A nanobody against an insect Ig-like domain

The starting design is a nanobody that sits with all three CDR loops against the strands and adjoining loops of its target, an Ig-like domain-containing protein from Neoptera. Every structure and outcome described here is computed, not measured.

Target: MDFLCFRVTDPPEITLKPKSQQVLNGSVVAFYCAARGDPNPSLYWRKNGKRVSENASRYKLMNFTQPGISLLKIEPVRLQRDNATYECIAENGVGDPVSVEATLTVIEGKSLA

Starting design: EVQLVESGGGLVRAGGSLRLSCAASLRAPNLIIFKMGWFRQDPGKEREFVAAIDWVAGSTSYPDSVKGRFTISKDNARNAVYLQMNNLKPEDTAVYYCAVGVVDKRNGEEYRYWGQGTQVTVSS

Co-folded model of the target and the binder:
């Protein structure tokens, strides 16, 4: 029984939430998310409930070299395709995963020369 | 650990221009800058937000008091931010501080590191 090490564990907690944004068509957008926990949480993103794949066209996920931190960059955003709810999910195997959502609204703007 | 070095302050006549510079030195390889900004403060008053730039997207934010007169820009390669201040008025006189927000899993939404400040004085 006592041969198991009791480890200090903590379920995930979001510490930096992505912010909902309204931006012009053709802009660059970044969503930031960070979470703490022990073990360090893994973070991933969903777009309208579907997991965003690594290196999808126009979508760049920051390489997860830093634990508990994730960035989703969209360059450029497009009116119809990128209007969505984006969800950051953090999990570490301790308790339930946690998540937070942000919306992106892409609007038409005046054409720039 | 981040060290901020500010420059470009000084004395200028009303209507004039100044350009402030701030370079960040990152001593911790795991720190991710997500924004940089400028604040200003008169003695005995609360610090006032002046400008911010998103480090990845490049979007900018200004209060109405400086909108149209001040422009923040960045140079990611140098970890530097600049504040171009045009049409300066006596009420712009203050100590200007550079600040950087870093992503930290413990406390990722604060401007955690601050410069020592540079004096800007606008005479009539």
């Amino acid at each position: 029984m006592d041969f198991l090490c009791f480890r200090v564990t903590d379920p995930p907690e979001i510490t930096l939430k992505p912010k909902s944004q309204q931006v012009l068509n053709g802009s660059v957008v970044a969503f930031y998310c960070a979470a703490r926990g022990d073990p360090n949480p893994s973070l991933y993103w969903r777009k309208n409930g579907k997991r965003v794949s690594e290196n999808a066209s126009r979508y760049k996920l920051m390489n997860f070299t830093q634990p508990g931190i994730s960035l989703l960059k969209i360059e450029p955003v497009r009116l119809q395709r990128d209007n969505a709810t984006y969800e950051c999910i953090a999990e570490n195997g301790v308790g339930d995963p946690v998540s937070v959502e942000a919306t992106l609204t892409v609007i038409e703007g005046k054409s720039l020369a | 650990e981040v060290q901020l070095v500010e420059s470009g302050g000084g004395l200028v006549r009303a209507g004039g221009s100044l350009r402030l510079s701030c370079a960040a030195s990152l001593r911790a390889p795991n720190l991710i800058i997500f924004k940089m900004g400028w604040f200003r403060q008169d003695p005995g008053k609360e610090r006032e937000f002046v400008a911010a730039i998103d480090w990845v997207a490049g979007s900018t934010s200004y209060p109405d008091s400086v909108k149209g007169r001040f422009t923040i820009s960045k140079d990611n390669a140098r970890n530097a931010v600049y504040l171009q201040m045009n049409n300066l008025k006596p009420e712009d006189t203050a100590v200007y501080y550079c600040a950087v927000g870093v992503v930290d899993k413990r406390n990722g939404e604060e401007y955690r590191y601050w410069g020592q400040g540079t004096q800007v004085t606008v005479s009539s």

Numbering runs sequentially along each chain, without an antibody scheme, and residues are the binder's unless assigned to the target. Phe34 of CDR1 and Asp54 and Val56 of CDR2 gather around target Tyr32, while CDR3 reaches target Thr15, Leu16, Arg36, Asn40 and Ile69. Each candidate is made from the reference, the best design so far, and compared with it.

Binding is first examined for p.Asp104Ser with p.Gly108Ala, and the prediction is a loss relative to the reference. Both original CDR3 residues only graze target Thr15, with Gly108 also near target Leu16. The candidate has no reliable pose, which such light contacts do not explain.

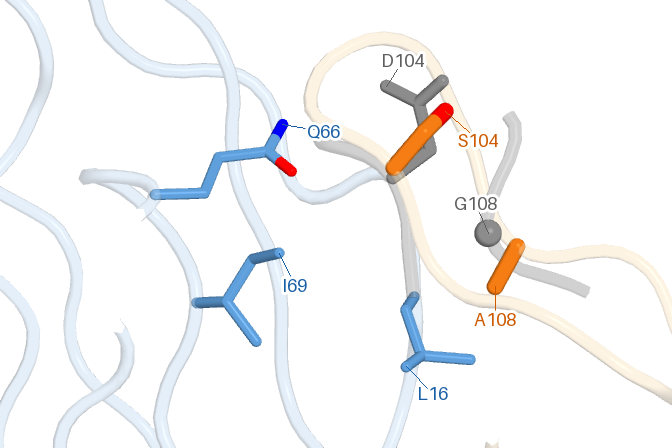
The p.Gly108Ala and p.Asp104Ser sites near target Leu16, Gln66 and Ile69, with old side chains gray, new ones orange and target residues blue. Here and below, any dashes link polar atoms that lie close in one sampled model; the discussion ignores those that don't recur across predictions.

With p.Phe34Met and p.Ala57Asn, predicted binding worsens sharply. Phe34 rests on target Tyr32 and Ala57 on target Val28 and Val29, but the candidate finds no dependable placement. A polar amide may suit that valine patch poorly, although the two substitutions cannot be separated here.

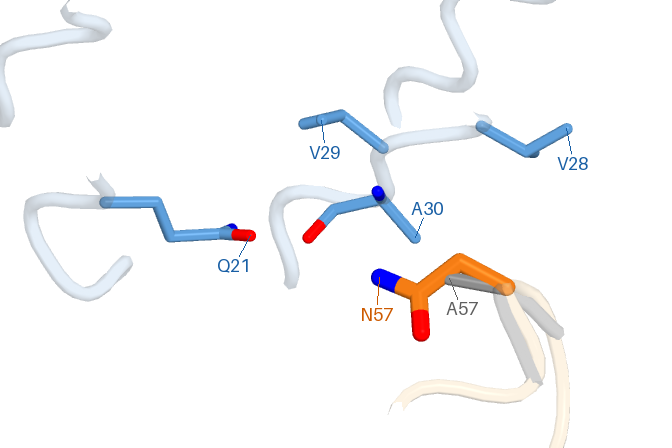
The p.Ala57Asn substitution, laid onto the reference pose, with target Val28, Val29 and Ala30.

Set against the reference, p.Val56Asn with p.Ala57Trp is predicted to be far worse. Val56 nestles among target Ala30, Tyr32, Leu71 and Lys73. Making it polar while greatly enlarging its neighbor plausibly spoils a close nonpolar fit, and no convincing pose emerges.

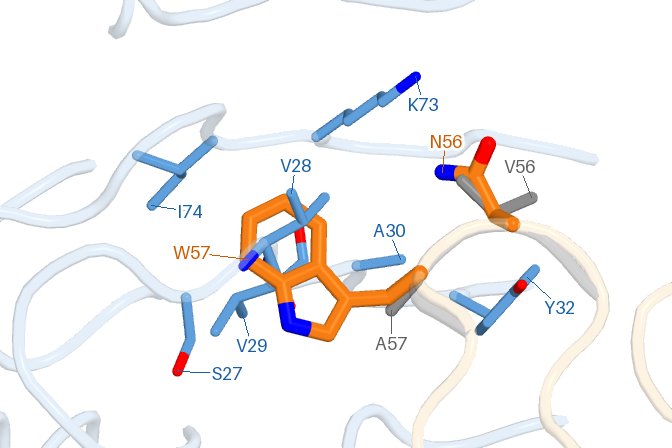
The p.Val56Asn and p.Ala57Trp substitutions, laid onto the reference pose, with target Val28, Ala30, Tyr32 and Lys73.

For p.Leu31Ala with p.Phe34Tyr in CDR1, the computed result is parity with the reference. Position 31 merely brushes target Gln66 either way. Tyr34 preserves the aromatic contact with target Tyr32 and adds one with target Leu16, without evident benefit. Neither substitution is kept.

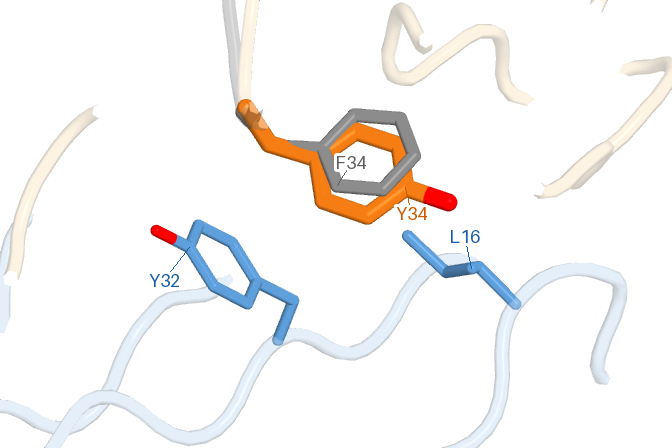
The p.Phe34Tyr substitution with target Leu16 and Tyr32.

Predicted binding with p.Leu31Asn and p.Asp104Leu worsens. Neither new residue holds a steady contact, and the pose shifts. CDR3 gains hydrogen bonds to target Arg36 and Asn40, but Asn30 loses target Gln66 and Val103 loses target Leu16, apparently a poor exchange.

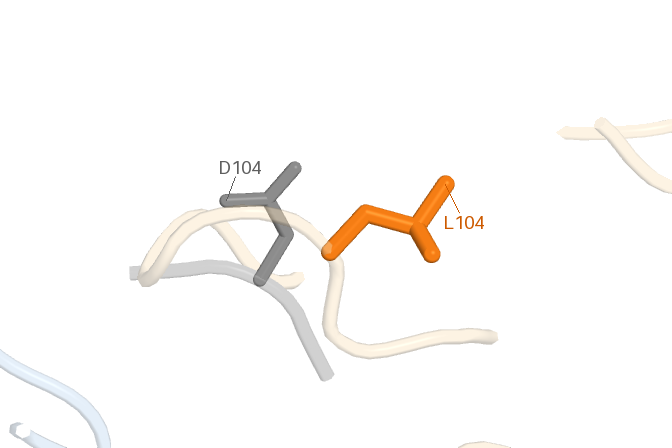
The p.Asp104Leu substitution, with no target residue close enough to be drawn.

The combination of p.Asp104Thr, p.Arg106Phe and p.Asn107Gly is predicted to outperform the reference. Phe106 packs against target Arg36, where Arg106 made a backbone hydrogen bond. An aromatic ring can lie favorably along an arginine and brings no competing positive charge. Thr104 and Gly107 touch the target only lightly. Credit belongs to the set, which becomes the reference.

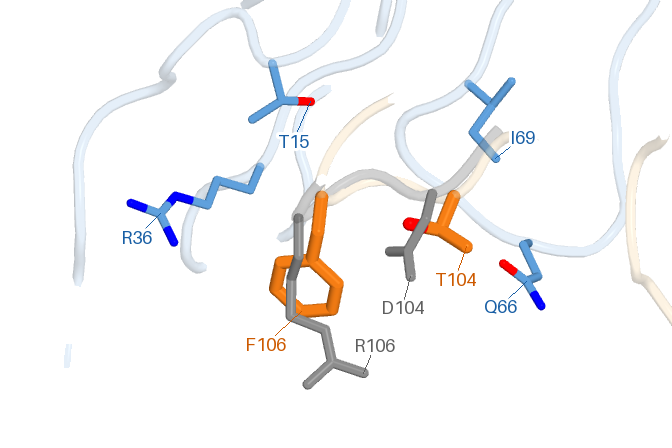
The p.Arg106Phe and p.Asp104Thr substitutions with target Thr15, Arg36, Gln66 and Ile69.

When binding is examined for p.Asn30Asp with p.Ile32Leu, the prediction is parity. Asp30 retains the packing and backbone hydrogen bond with target Gln66, to which Pro29 now also bonds. Leu32 keeps target Phe64 but trades target Ile69 for target Tyr32. These conservative changes are not carried forward.

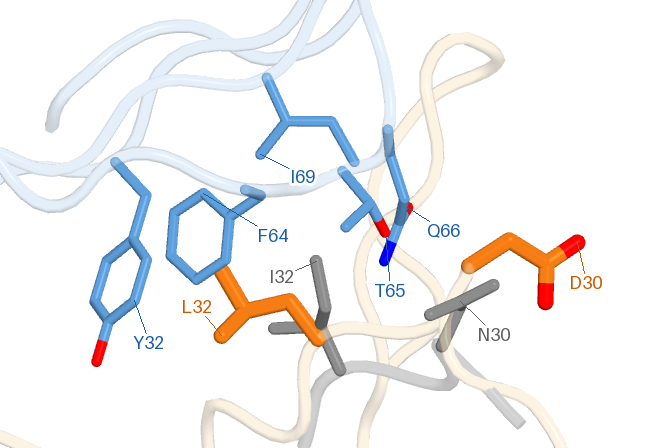
The p.Ile32Leu and p.Asn30Asp substitutions with target Tyr32, Phe64, Gln66 and Ile69.

With p.Ile32Leu and p.Lys105Phe, modelled binding weakens. Lys105 hydrogen-bonds to target Asn40 and, through backbone, to target Thr15, whereas Phe105 only skims the surface. Phe106 loses target Arg36, and Leu32 again lacks target Ile69. Since Leu32 was tolerated in the preceding candidate, Phe105 is the likelier cause.

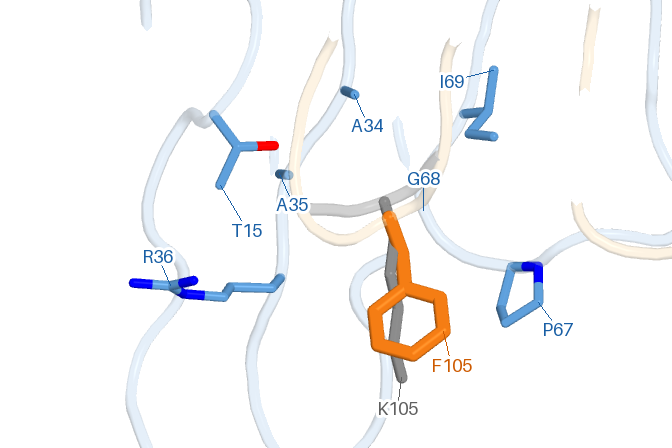
The p.Lys105Phe substitution with target Thr15, Ala35, Arg36, Pro67 and Ile69.

Compared with the reference, p.Ile32Trp with p.Gly108Gln is predicted to be much worse. Trp32 reaches target Met62 and Phe64 but leaves target Ile69, and Gln108 packs against target Leu16. Meanwhile Asp54 and Val56 both lose target Tyr32, suggesting that the added bulk disturbs the seating of CDR2.

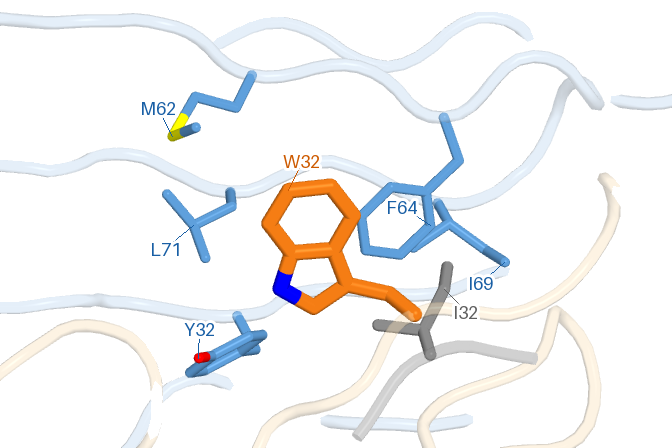
The p.Ile32Trp substitution with target Tyr32, Met62, Phe64, Ile69 and Leu71.

For p.Ile32Trp with p.Ala57Leu, the computed result is a large loss. Both substitutions enlarge residues already fitted against nonpolar surface, and no reliable pose remains. Leucine is as nonpolar as the target's Val28 and Val29, so crowding at either position is a likelier explanation than polarity.

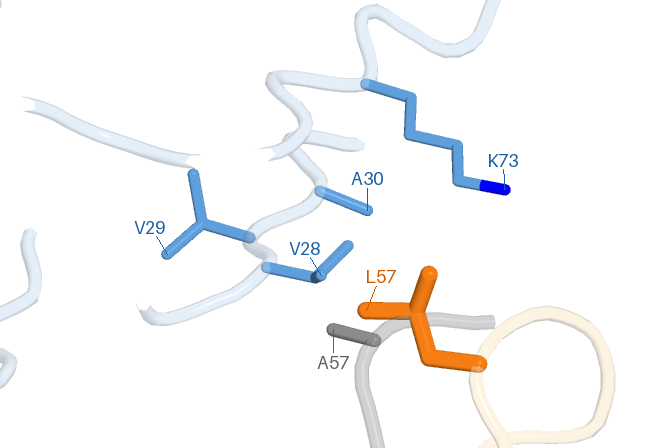
The p.Ala57Leu substitution with target Val28, Val29, Ala30 and Lys73.

Predicted binding with p.Asn30Asp and p.Lys105Gln improves. Asp30 still packs against target Gln66, though without the backbone hydrogen bond. Gln105 gives up the bond to target Asn40, keeps the backbone bond to target Thr15, and settles against target Pro67 and Gly68. A neutral amide may sit more comfortably than lysine near target Arg36, but neither substitution is isolated. Both enter the reference.

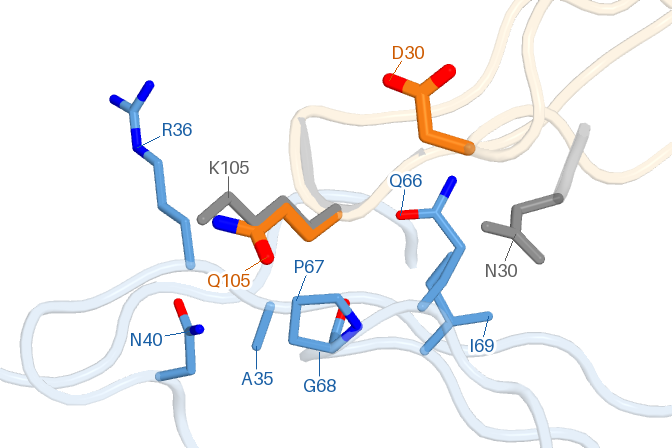
The p.Lys105Gln and p.Asn30Asp substitutions with target Arg36, Asn40, Gln66, Pro67 and Gly68.

Against this reference, p.Asp54Tyr with p.Gly107Ser is predicted to be worse. Asp54 hydrogen-bonds to and packs against target Tyr32, while Tyr54 only grazes target Lys19, and Val56 loses the tyrosine too. Ser107 stays peripheral. New Gln105 contacts with target Ala35, Arg36 and Asn40 apparently do not compensate.

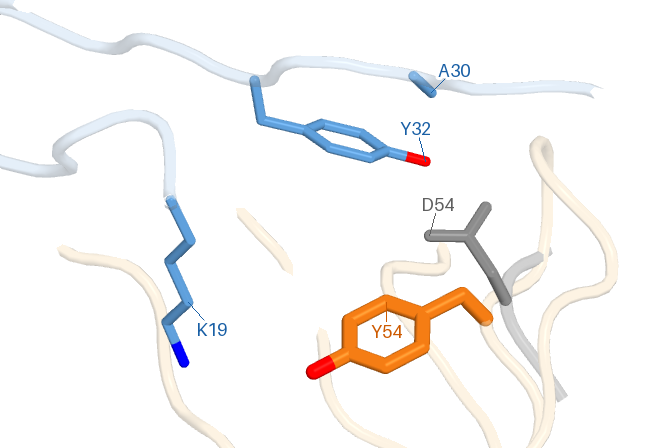
The p.Asp54Tyr substitution with target Lys19, Ala30 and Tyr32.

Binding is next examined for p.Phe106Ile with p.Gly108Leu, and a loss is predicted. Lacking a flat ring, Ile106 scarcely meets target Arg36. Leu108 packs against target Leu16, perhaps displacing Val103, which loses that contact. Val56 loses target Tyr32, although Gln105 again gains hydrogen bonds.

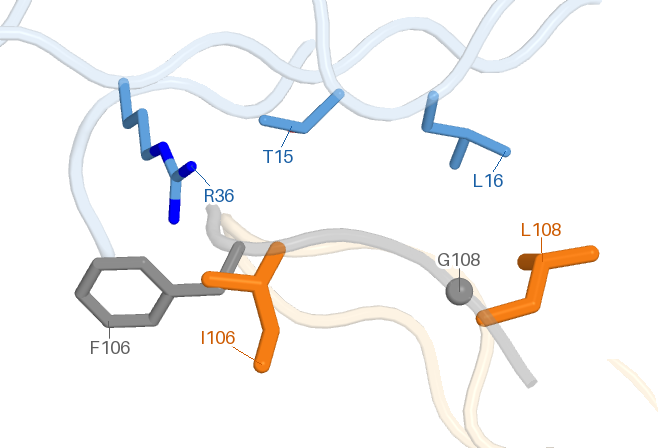
The p.Phe106Ile and p.Gly108Leu substitutions with target Thr15, Leu16 and Arg36.

With p.Val56Ser, p.Thr104Ile and p.Gly108Ile, predicted binding falls steeply, and the pose becomes uncertain. Serine offers little to the nonpolar surface around target Ala30 and Leu71 that Val56 covers. Either isoleucine could also disturb CDR3, where the residues they replace make only glancing contact.

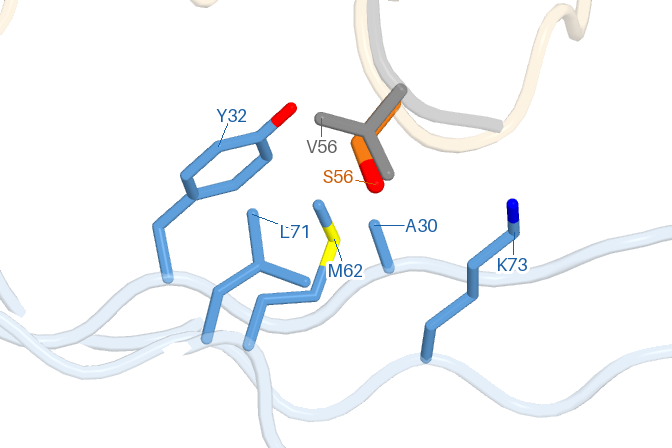
The p.Val56Ser substitution, laid onto the reference pose, with target Ala30, Met62, Leu71 and Lys73.

Relative to the reference, p.Ile32Val with p.Phe34Met is predicted to be better. The smaller Val32 gives up target Gln66 but retains target Phe64 and Ile69. Met34 keeps the packing against target Tyr32 and adds a backbone hydrogen bond, perhaps because slimmer side chains let CDR1 settle closer. Both are carried forward, and their success points to Asn57 as the likelier fault in the earlier Met34 candidate.

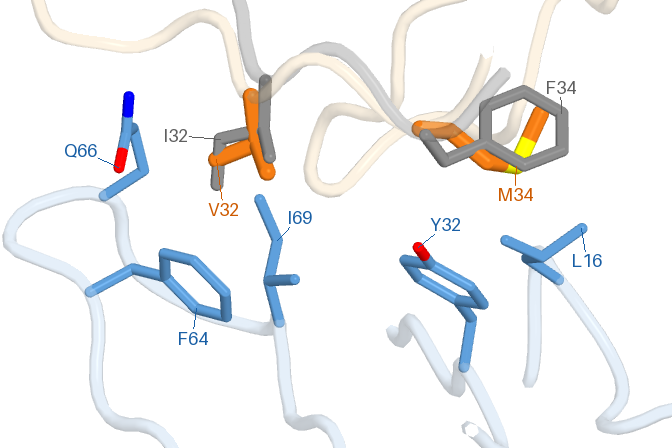
The p.Ile32Val and p.Phe34Met substitutions with target Tyr32, Phe64 and Ile69.

For p.Asp30Ile with p.Gly107Ser, the modelled result is a loss. Asp30 lies against target Gln66, whereas Ile30 only brushes it and target Thr65. Ser107 loses glycine's slight contact with target Leu16. This polar edge may disfavor isoleucine, or the loop may need glycine's flexibility.

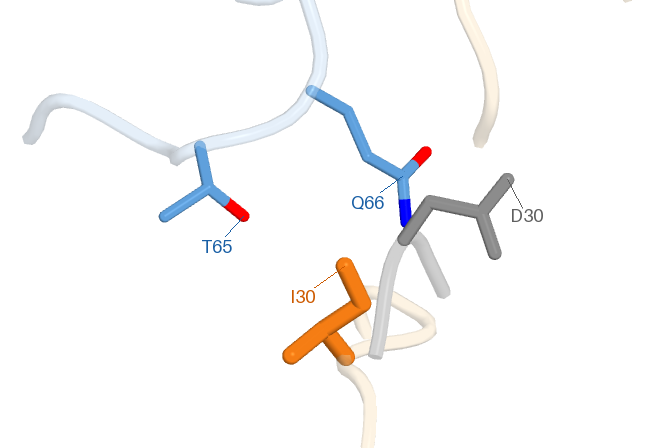
The p.Asp30Ile substitution, with the reference laid onto the new pose, beside target Thr65 and Gln66.

Predicted binding with p.Asp54Phe, p.Gln105Phe and p.Phe106His worsens greatly. Phe54 has no lasting contact, and the hydrogen bonds from positions 54 and 34 to target Tyr32 disappear. Phe105 keeps its backbone bond but leaves target Pro67 and Gly68, His106 hardly reaches target Arg36, and Ala57 loses target Val28. New contacts from Asp30 and Val103 seem insufficient against such widespread losses.

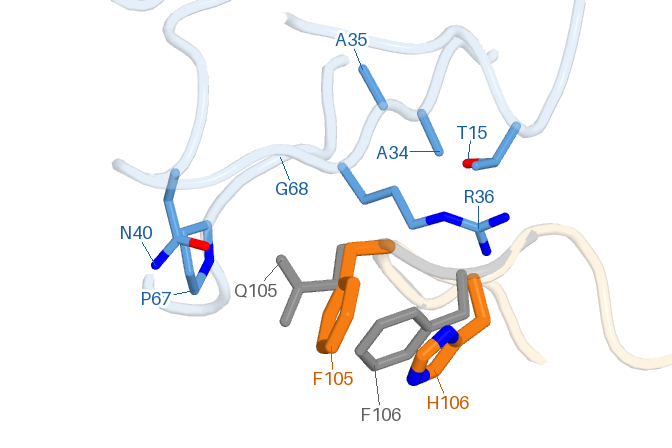
The p.Gln105Phe and p.Phe106His substitutions with target Thr15, Arg36, Pro67 and Gly68.

The best design overall carries p.Asn30Asp, p.Ile32Val, p.Phe34Met, p.Asp104Thr, p.Lys105Gln, p.Arg106Phe and p.Asn107Gly. It is predicted to bind far better than the starting design, through a confidently modelled interface.

Final design: EVQLVESGGGLVRAGGSLRLSCAASLRAPDLVIMKMGWFRQDPGKEREFVAAIDWVAGSTSYPDSVKGRFTISKDNARNAVYLQMNNLKPEDTAVYYCAVGVVTQFGGEEYRYWGQGTQVTVSS

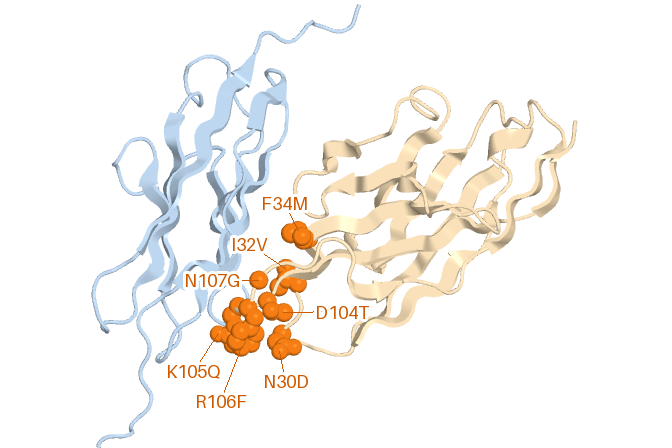
The final complex, with the target pale blue, the binder pale orange and side chains that differ from the start as orange spheres.

For this target, the predictions favor a compact fit around its Tyr32, with Met34 packed against it and Asp54 supplying a hydrogen bond. They favor small nonpolar side chains on the surrounding surface: Val56 against target Ala30, Met62, Leu71 and Lys73, Ala57 against target Val28 and Val29, Val32 against target Phe64 and Ile69, and Val103 against target Leu16 and Ile69. Toward the edges, they favor a short polar residue at 30 beside target Gln66, neutral Gln105 beside target Pro67 and Gly68, and Phe106 along target Arg36.

Because substitutions always came in groups, each preference is an inference. With that limit, the predictions argue against tryptophan at 32, aromatic rings at 54 or 105, polar residues at 56, anything larger than alanine at 57, and replacing Phe106 or the glycines at 107 and 108. Extra contacts elsewhere do not rescue the candidates that loosen their hold on target Tyr32.